# Nanobody substitutions against a halobacterial output domain

The target is a halobacterial output domain-containing protein from Natronoarchaeum.

Target sequence: MDIPPDAETVEIDLDTAVDVQILELVARVADRPVLELPALFDVVDSEALDVIVRDGIGITAMFEYADCMVHIDGTQIAVELLPG

Starting nanobody, numbered sequentially like the target: EVKLVESGGGLVQPGGSLRLSCAASGSIHSIIAMGWYRQTPGKQRDLVADIFLGGGTYYGDSVKGRFTISRDNTKNTVYLQMNSLKPEDTAVYYCYGVGHNYRGYWGQGTQVTVSS

Predicted starting complex, target first:
């Protein structure tokens, strides 16, 4: 996964639901509280996220969410703020 | 179904402190973040603070450095420690929770009044 140099990156914690980790990182990067974020599962399928993380087969995903670009694979999440 | 119950509001002088509590019950394993909003009459609700299940926190600009949010997972309770209180902190404080399906849960609110 090619991560932009200014993206905020975290390693995925397998003991915590991946959607929680995405929401937390996006809220930090976008500087917005969780209530003010759009619903994550209007943008990405929860089963698809589980497959990427759980199967660990090198699938990567990239999607726009809350004015950010989210990059995810089986090991890490990276978030960058999109230009306005 | 999740129920949120606030406590700890009251009347305090400027410069004083209060600690708010929010206890969650019901299907609490579905909650991913909890926090506090506040509202004065005629205005929309403003974020005070929230805390994610993973421990990350976010604070509104007007309360940074004065308020601290914390979570006791063993009691399913979130606390808001409010120090150096100002009259402009006077509001109804609402506990808020967000679930995995982005369903929001609100408490009934607790009044905080900061007055000399």
């Amino acid at each position: 996964m090619d991560i932009p140099p200014d993206a905020e990156t975290v390693e995925i914690d397998l003991d915590t639901a991946v959607d929680v980790q995405i929401l937390e990182l996006v809220a930090r990067v976008a500087d917005r509280p969780v209530l003010e974020l759009p619903a994550l599962f209007d943008v990405v399928d929860s089963e698809a996220l589980d497959v990427i993380v759980r199967d660990g087969i090198g699938i990567t995903a990239m999607f726009e969410y809350a004015d950010c670009m989210v990059h995810i694979d089986g090991t890490q999440i990276a978030v960058e703020l999109l230009p306005g | 179904e999740v129920k949120l119950v606030e406590s700890g509001g009251g009347l305090v002088q400027p410069g004083g402190s209060l600690r708010l509590s929010c206890a969650a019950s019901g299907s609490i394993h579905s909650i991913i973040a909890m926090g506090w909003y506040r509202q004065t009459p005629g205005k929309q609700r403003d974020l005070v603070a929230d805390i994610f299940l993973g421990g990350g926190t976010y604070y509104g600009d007007s309360v940074k450095g004065r308020f601290t949010i914390s979570r006791d997972n063993t009691k399913n309770t979130v606390y808001l420690q409010m120090n150096s209180l100002k009259p402009e902190d006077t509001a109804v404080y609402y506990c808020y929770g967000v679930g995995h399906n982005y369903r929001g849960y609100w408490g009934q609110g607790t009044q905080v009044t900061v007055s000399s």

Every structure and outcome here is a prediction, and no affinity has been measured.

## Trial 1: G54→R

The G54→R variant scores about level with the starting design. The substitution puts a long, positively charged side chain on the nanobody's CDR2 loop, but the model cannot place either version reliably on the target. There are no dependable contacts to interpret, and the starting design stays.

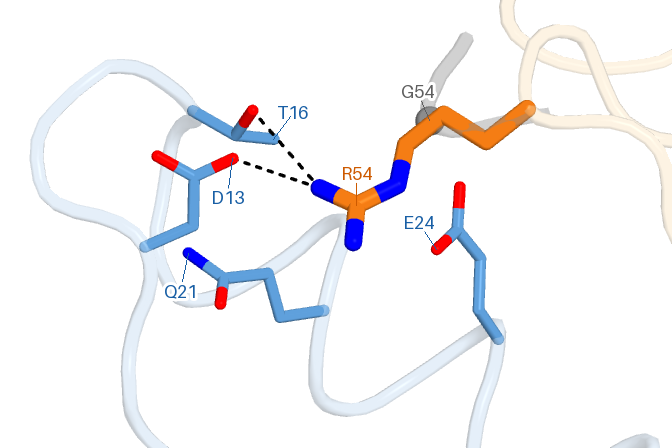
G54→R near target D13, T16, Q21 and E24, with the old residue in gray, the new one in orange and the target in blue. Only one of the repeated predictions is pictured each time, with dashes for its possible hydrogen bonds; some don't hold up in repeat predictions, and the text doesn't count them.

## Trial 2: L53→W, H100→L and Y102→F

Together, L53→W in CDR2 and H100→L and Y102→F in CDR3 make a poorer predicted binder. They add aromatic bulk and remove polar groups, yet the binding mode remains uncertain. The loss cannot be assigned to any one of them, and none is kept.

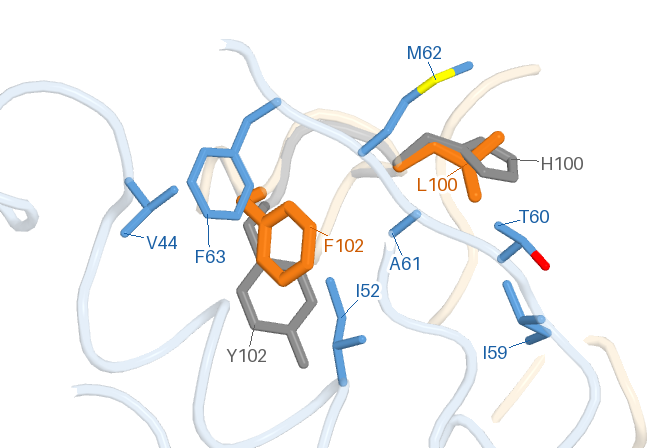
H100→L and Y102→F near target V44, I52, M62 and F63, with the old binder laid onto the new pose.

## Trial 3: G104→E

With G104→E in CDR3, the nanobody is more likely to bind, by the model. A well-defined complex now appears, in which the new glutamate rests against target L35. This contact suggests that the hydrocarbon stem of the side chain is useful, and replacing glycine may also restrict the loop's motion. The variant becomes the best design so far.

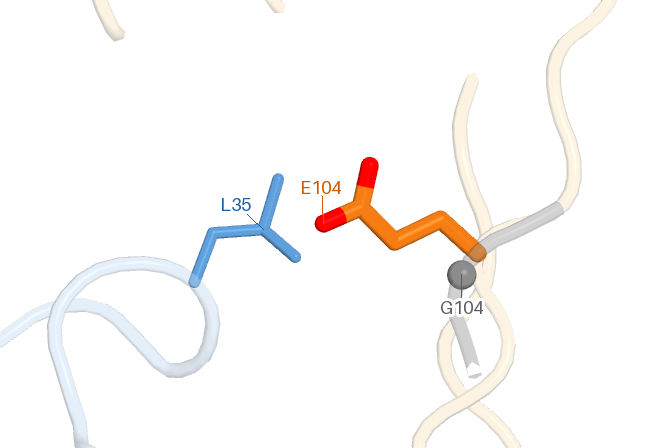
G104→E beside target L35.

## Trial 4: D50→G, Y96→L and Y102→F

The combination of D50→G, Y96→L and Y102→F scores far below the best design so far. Beforehand, D50 in CDR2 lies against target P33 and hydrogen-bonds to the backbone of target V34. In CDR3, Y96 covers target V34 and L35, while Y102 meets target L23 and A39. Afterward, the model finds no reliable arrangement. Several supports change at once, so their shares in the loss are unknown, and the set is dropped.

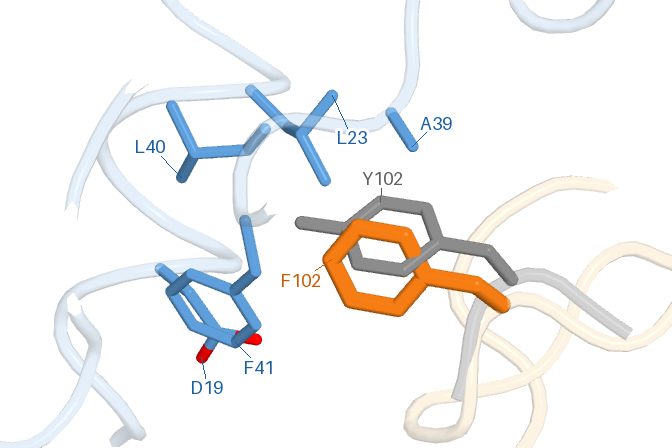
Y102→F near target L23, A39, L40 and F41, with the variant laid onto the earlier design's pose.

## Trial 5: I32→F

I32→F, in CDR1, is predicted to stabilize the complex. The isoleucine reaches target V20, whereas the phenylalanine spans both V20 and L23. These nonpolar side chains lie on the same face of a helix, and a broad ring probably shields them from water more fully. Elsewhere, nanobody L47 picks up a contact with target E36, and nanobody Y96 loses one with target V34. F32 is carried forward.

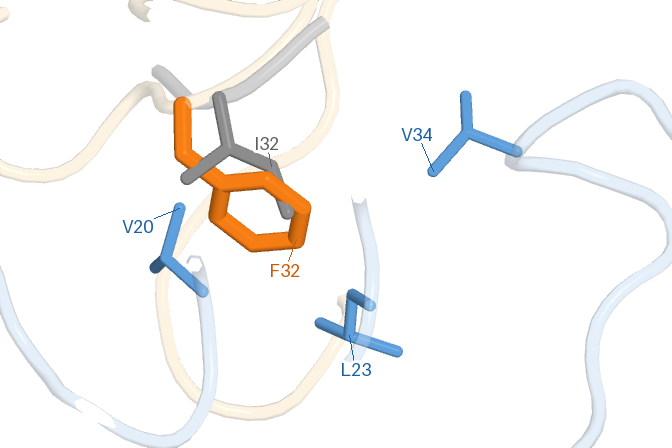
I32→F with target V20, L23 and V34.

## Trial 6: N101→R

N101→R leaves the score essentially unchanged. Asparagine and arginine alike only graze target F41 from this CDR3 position. Arginine can stack on an aromatic ring, but it forms no such close pairing here. Nanobody L47 also loses its contact with target E36, at no evident cost. N101 stays.

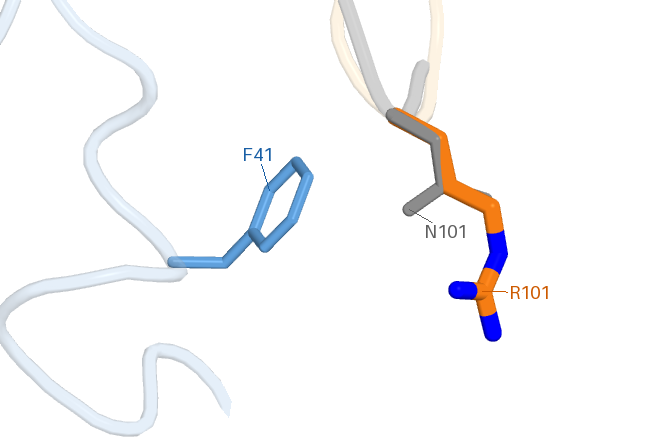
N101→R beside target F41.

## Trial 7: G56→T

The G56→T variant is superior by the score. Glycine at this CDR2 position offers only a backbone hydrogen bond to target E24. Threonine keeps that bond, adds side-chain hydrogen bonds to target E24 and R28, and nestles against both. Its hydroxyl can donate and accept hydrogen bonds, which likely suits these oppositely charged neighbors on the helix. T56 joins the best design so far.

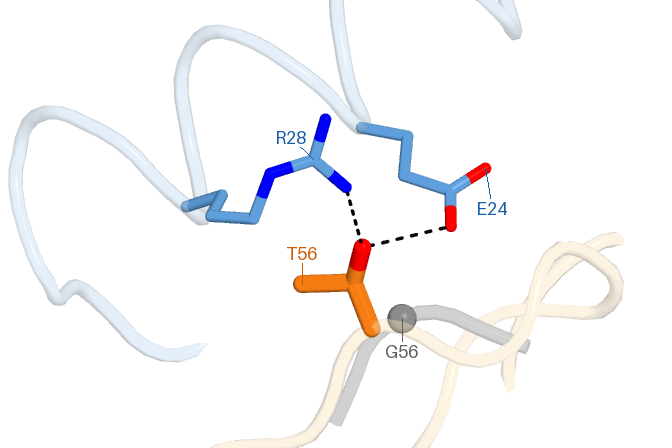
G56→T with target E24 and R28.

## Trial 8: Y58→N

Y58→N in CDR2 yields a poorer predicted binder. The tyrosine lies along the target loop formed by D31, R32 and P33, but the shorter asparagine reaches only P33. Nanobody D50 also loses its packing against target V34, while nanobody G54 gains a backbone hydrogen bond to target E24. The reduced coverage of the loop is a plausible cause of the decline, and tyrosine is retained.

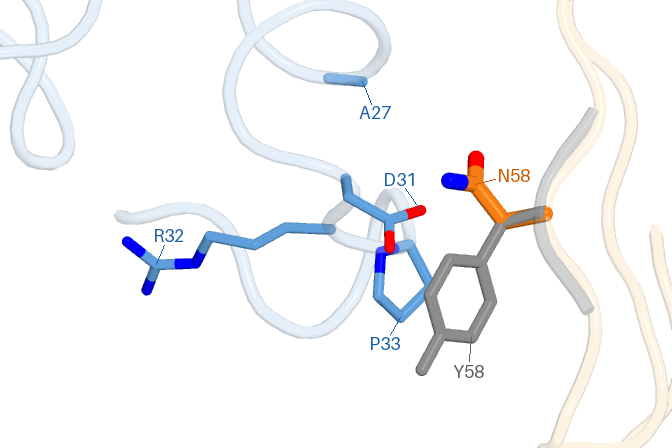
Y58→N with target A27, D31, R32 and P33.

## Trial 9: D50→L

After D50→L, the nanobody is far less likely to bind, by the model. The aspartate fits against target P33 and V34 and hydrogen-bonds to the V34 backbone. With leucine, the complex is no longer well defined. Although the neighboring side chains are nonpolar, the target backbone appears to need a polar partner, and leucine may also crowd the site. D50 stays.

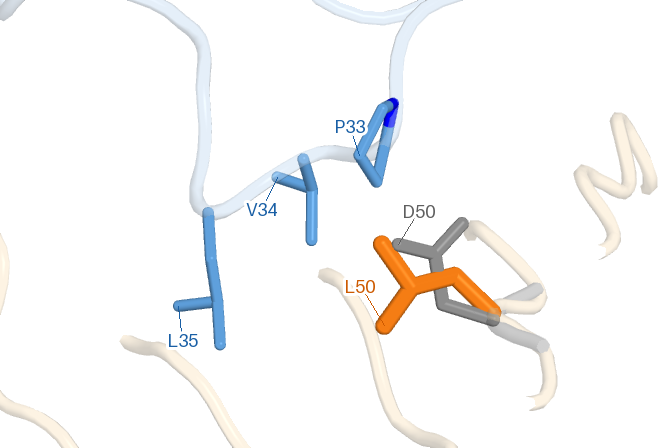
D50→L near target P33, V34 and L35, with the variant laid onto the earlier design's pose.

## Trial 10: I28→T, S30→G and N101→R

Combining I28→T, S30→G and N101→R makes no clear difference to the score. Nanobody positions 28 and 30, in CDR1, have no consistent contact with the target before or after, and position 101 still only brushes target F41. A neutral result fits such peripheral positions, and the substitutions are not adopted.

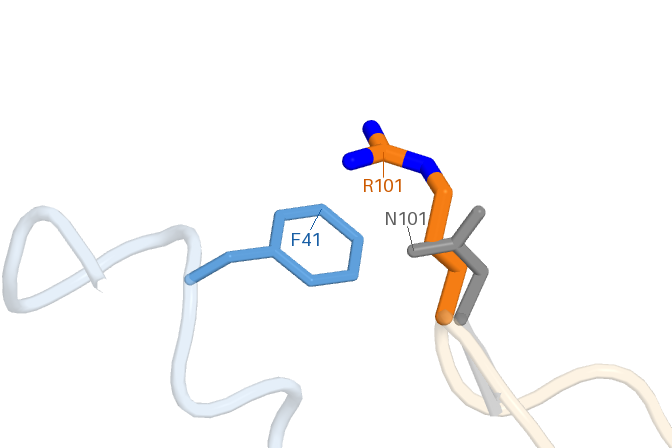
N101→R next to target F41.

## Trial 11: Y58→E

Y58→E is predicted to destabilize the complex greatly. Glutamate keeps the contact with target P33 but gives up those with D31 and R32. It forms a hydrogen bond to the backbone of target V34, while nanobody D50 loses its own bond there and its contact with target P33. Nanobody A33 also parts from target V34.

New contacts, from nanobody F32 to target V34 and from nanobody G54 to target E24, do not compensate. The glutamate may both cover the loop poorly and compete with D50 for the same backbone. Y58 remains.

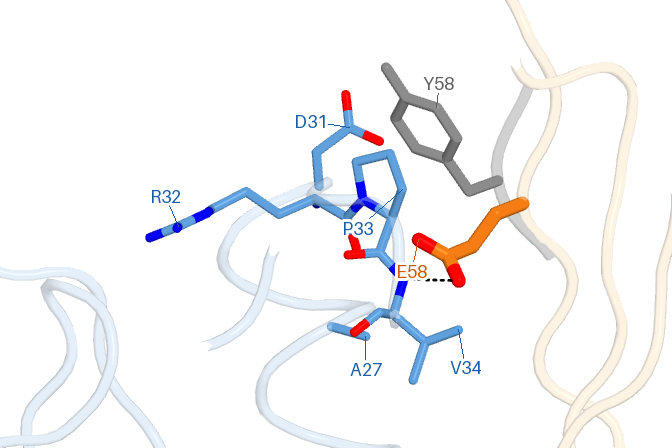
Y58→E with target D31, R32, P33 and V34.

## Trial 12: F52→A

The F52→A variant is far inferior by the score. From CDR2, the phenylalanine bridges L23, E24 and A27 on the target helix and V34 beyond it. Alanine retains only E24 and V34.

The surrounding interface shifts too: nanobody D50, Y102 and E104 lose their packing against target V34, L23 and L35, respectively, while other contacts form around target L35 and E36. The ring seems both to fill a largely nonpolar space and to hold the partners in register, and it is kept.

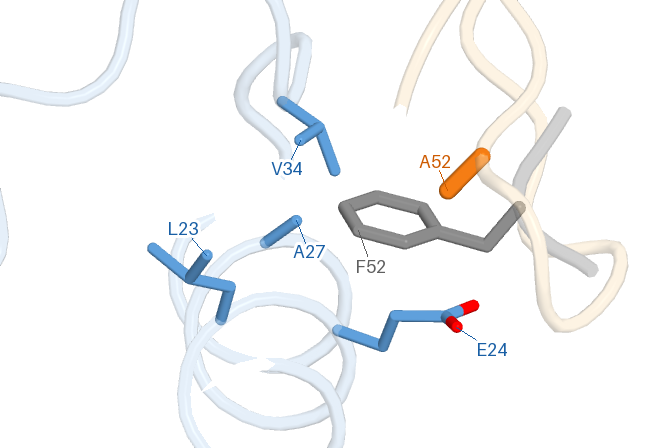
F52→A with target L23, E24, A27 and V34.

## Trial 13: I28→T, H29→S and N101→R

With I28→T, H29→S and N101→R, predicted binding is much the same. Neither CDR1 position engages the target steadily in either version, and the arginine again merely skims target F41. With little changing at the interface, the best design so far stands.

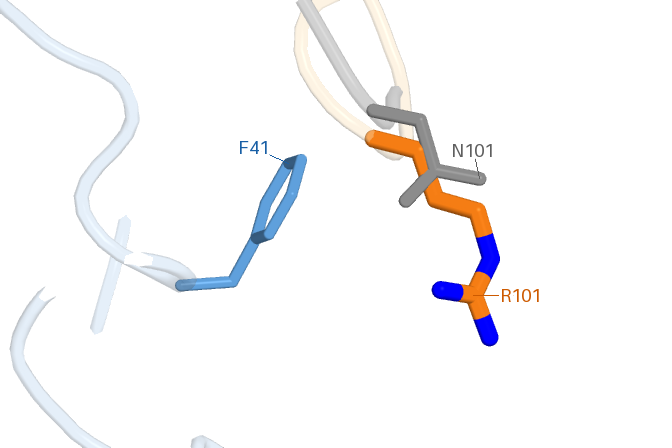
N101→R alongside target F41.

## Trial 14: I28→T, L53→K and Y102→M

The variant carrying I28→T, L53→K and Y102→M is a better predicted binder. Nanobody positions 28 and 53 make no lasting target contact in either form. Y102 touches target L23 and A39 and hydrogen-bonds to the backbone of target L40, whereas methionine keeps only the L23 contact.

These contacts do not explain the gain. Flexible methionine might fit L23 more comfortably, or lysine might complement the target's overall negative charge, but no variant tests either alone. All three substitutions are carried forward.

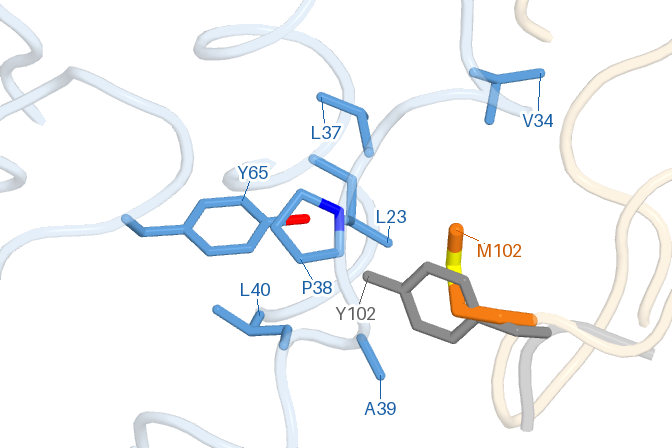
Y102→M with target L23, A39, L40 and neighboring residues.

## Trial 15: Y58→N

On this updated background, Y58→N scores below the best design so far. Asparagine touches target P33 and now hydrogen-bonds to the backbone of target R32, but it loses tyrosine's packing against D31 and R32. Nanobody G54 gains a backbone bond to target E24, and nanobody N101 settles against target F41. These additions apparently cannot replace the ring's broad surface, so Y58 stays.

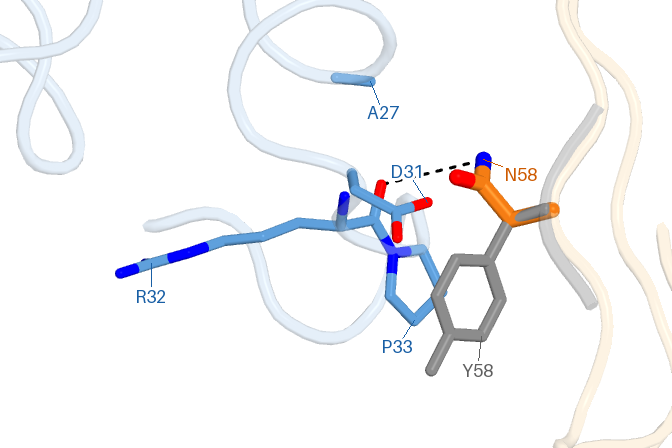
Y58→N beside target A27, D31, R32 and P33.

## Trial 16: D50→S

D50→S makes the nanobody less likely to bind, by the model. Serine makes only faint contact with target P33 and V34, and the hydrogen bond to the V34 backbone disappears, although nanobody V98 gains a contact with target L35. Serine is polar but probably too short to do aspartate's job. The penalty is milder than it was for leucine, and D50 is retained.

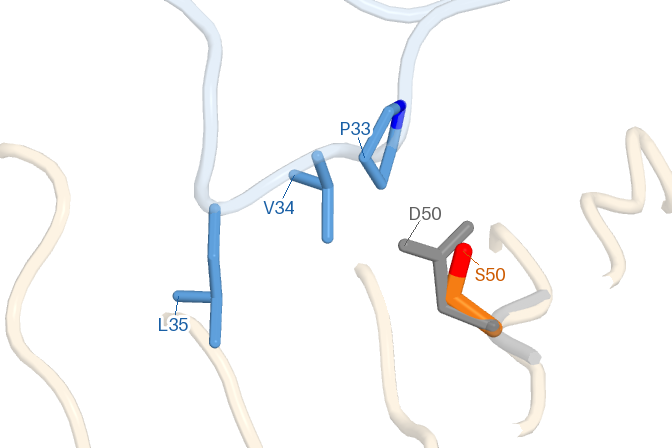
D50→S with target P33, V34 and L35.

## Trial 17: Y58→R

Y58→R is inferior by the score. Like tyrosine, arginine lies along target D31, R32 and P33, and it adds a salt bridge to D31 and hydrogen bonds to the backbones of target A27 and R32. Nanobody Y96 and V98 gain contacts with target V34 and L35, respectively, while nanobody D50 loses its contact with target P33.

The added contacts do not account for a decline. Immobilizing and dehydrating a flexible, charged side chain may cost more than its bonds return. Across the variants at this position, the rigid aromatic face seems to matter, and tyrosine stays.

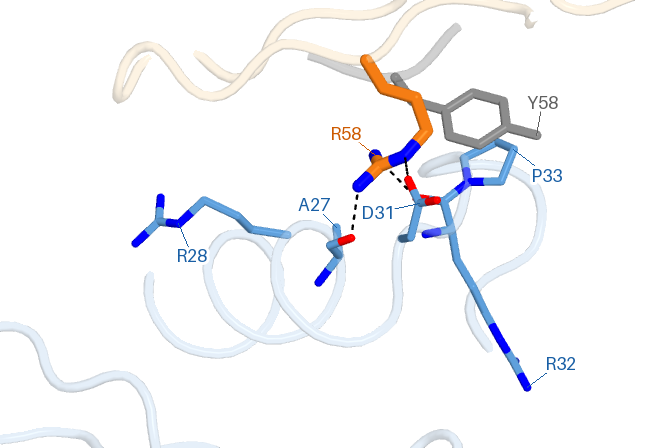
Y58→R with target A27, R28, D31, R32 and P33.

## Trial 18: Y96→R

Y96→R produces a much poorer predicted binder. Both side chains touch target L35, and arginine adds a hydrogen bond to its backbone. However, nanobody E104 loses its contact with target L35, nanobody V98 shifts from target V34 to L35, and the backbone of nanobody G55 loses its bond to target E24. A positive charge beside this nonpolar patch may unsettle the wider interface. The substitution is discarded.

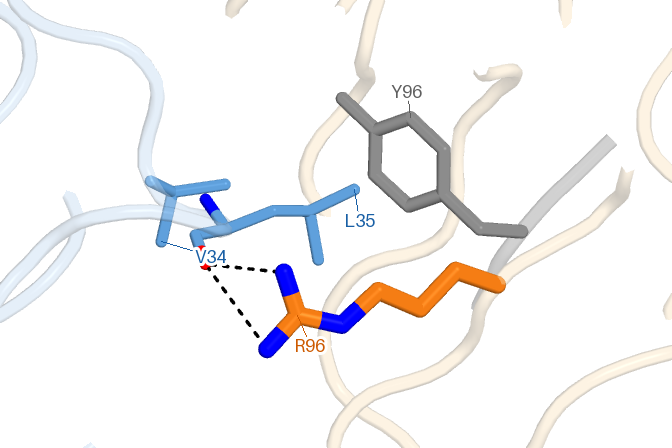
Y96→R with target V34 and L35.

## The final design

The best design overall comes from trial 14 and carries I28→T, I32→F, L53→K, G56→T, Y102→M and G104→E. It scores far above the starting nanobody, and the model places it on the target with confidence.

Final sequence: EVKLVESGGGLVQPGGSLRLSCAASGSTHSIFAMGWYRQTPGKQRDLVADIFKGGTTYYGDSVKGRFTISRDNTKNTVYLQMNSLKPEDTAVYYCYGVGHNMREYWGQGTQVTVSS

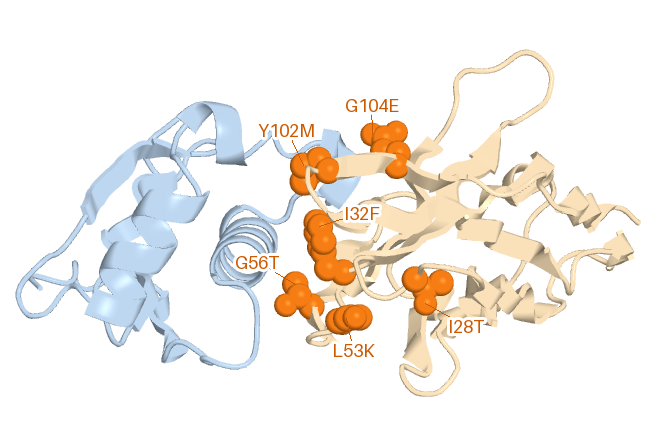
The whole final complex, with the target in pale blue, the nanobody in pale orange and the side chains that differ from the start as orange spheres.

## What this target wants from a binder

The predictions favor broad nonpolar cover for the target helix. Nanobody F32 spans target V20 and L23, F52 bridges the helix and target V34, and M102 also meets target L23, though its own contribution is untested. At the helix's charged edge, the small hydroxyl-bearing T56 engages target E24 and R28, helped by the backbone of nanobody G55.

Along the adjoining stretch of the target, the model prefers tyrosine at nanobody position 58, lying over target D31, R32 and P33. It prefers aspartate at position 50, reaching the backbone of target V34. Nanobody A33 and V98 flank that valine, while L47, Y96, E104 and W106 gather around target L35. There, tyrosine at position 96 is favored over arginine, and glutamate at position 104 over glycine.

The changes to avoid, by these predictions, are shrinking F52, making position 50 nonpolar or shorter, and trading Y58 or Y96 for polar or charged side chains, even when these add hydrogen bonds. The substitutions tried at nanobody positions 28 to 30 and 101 show no clear benefit of their own.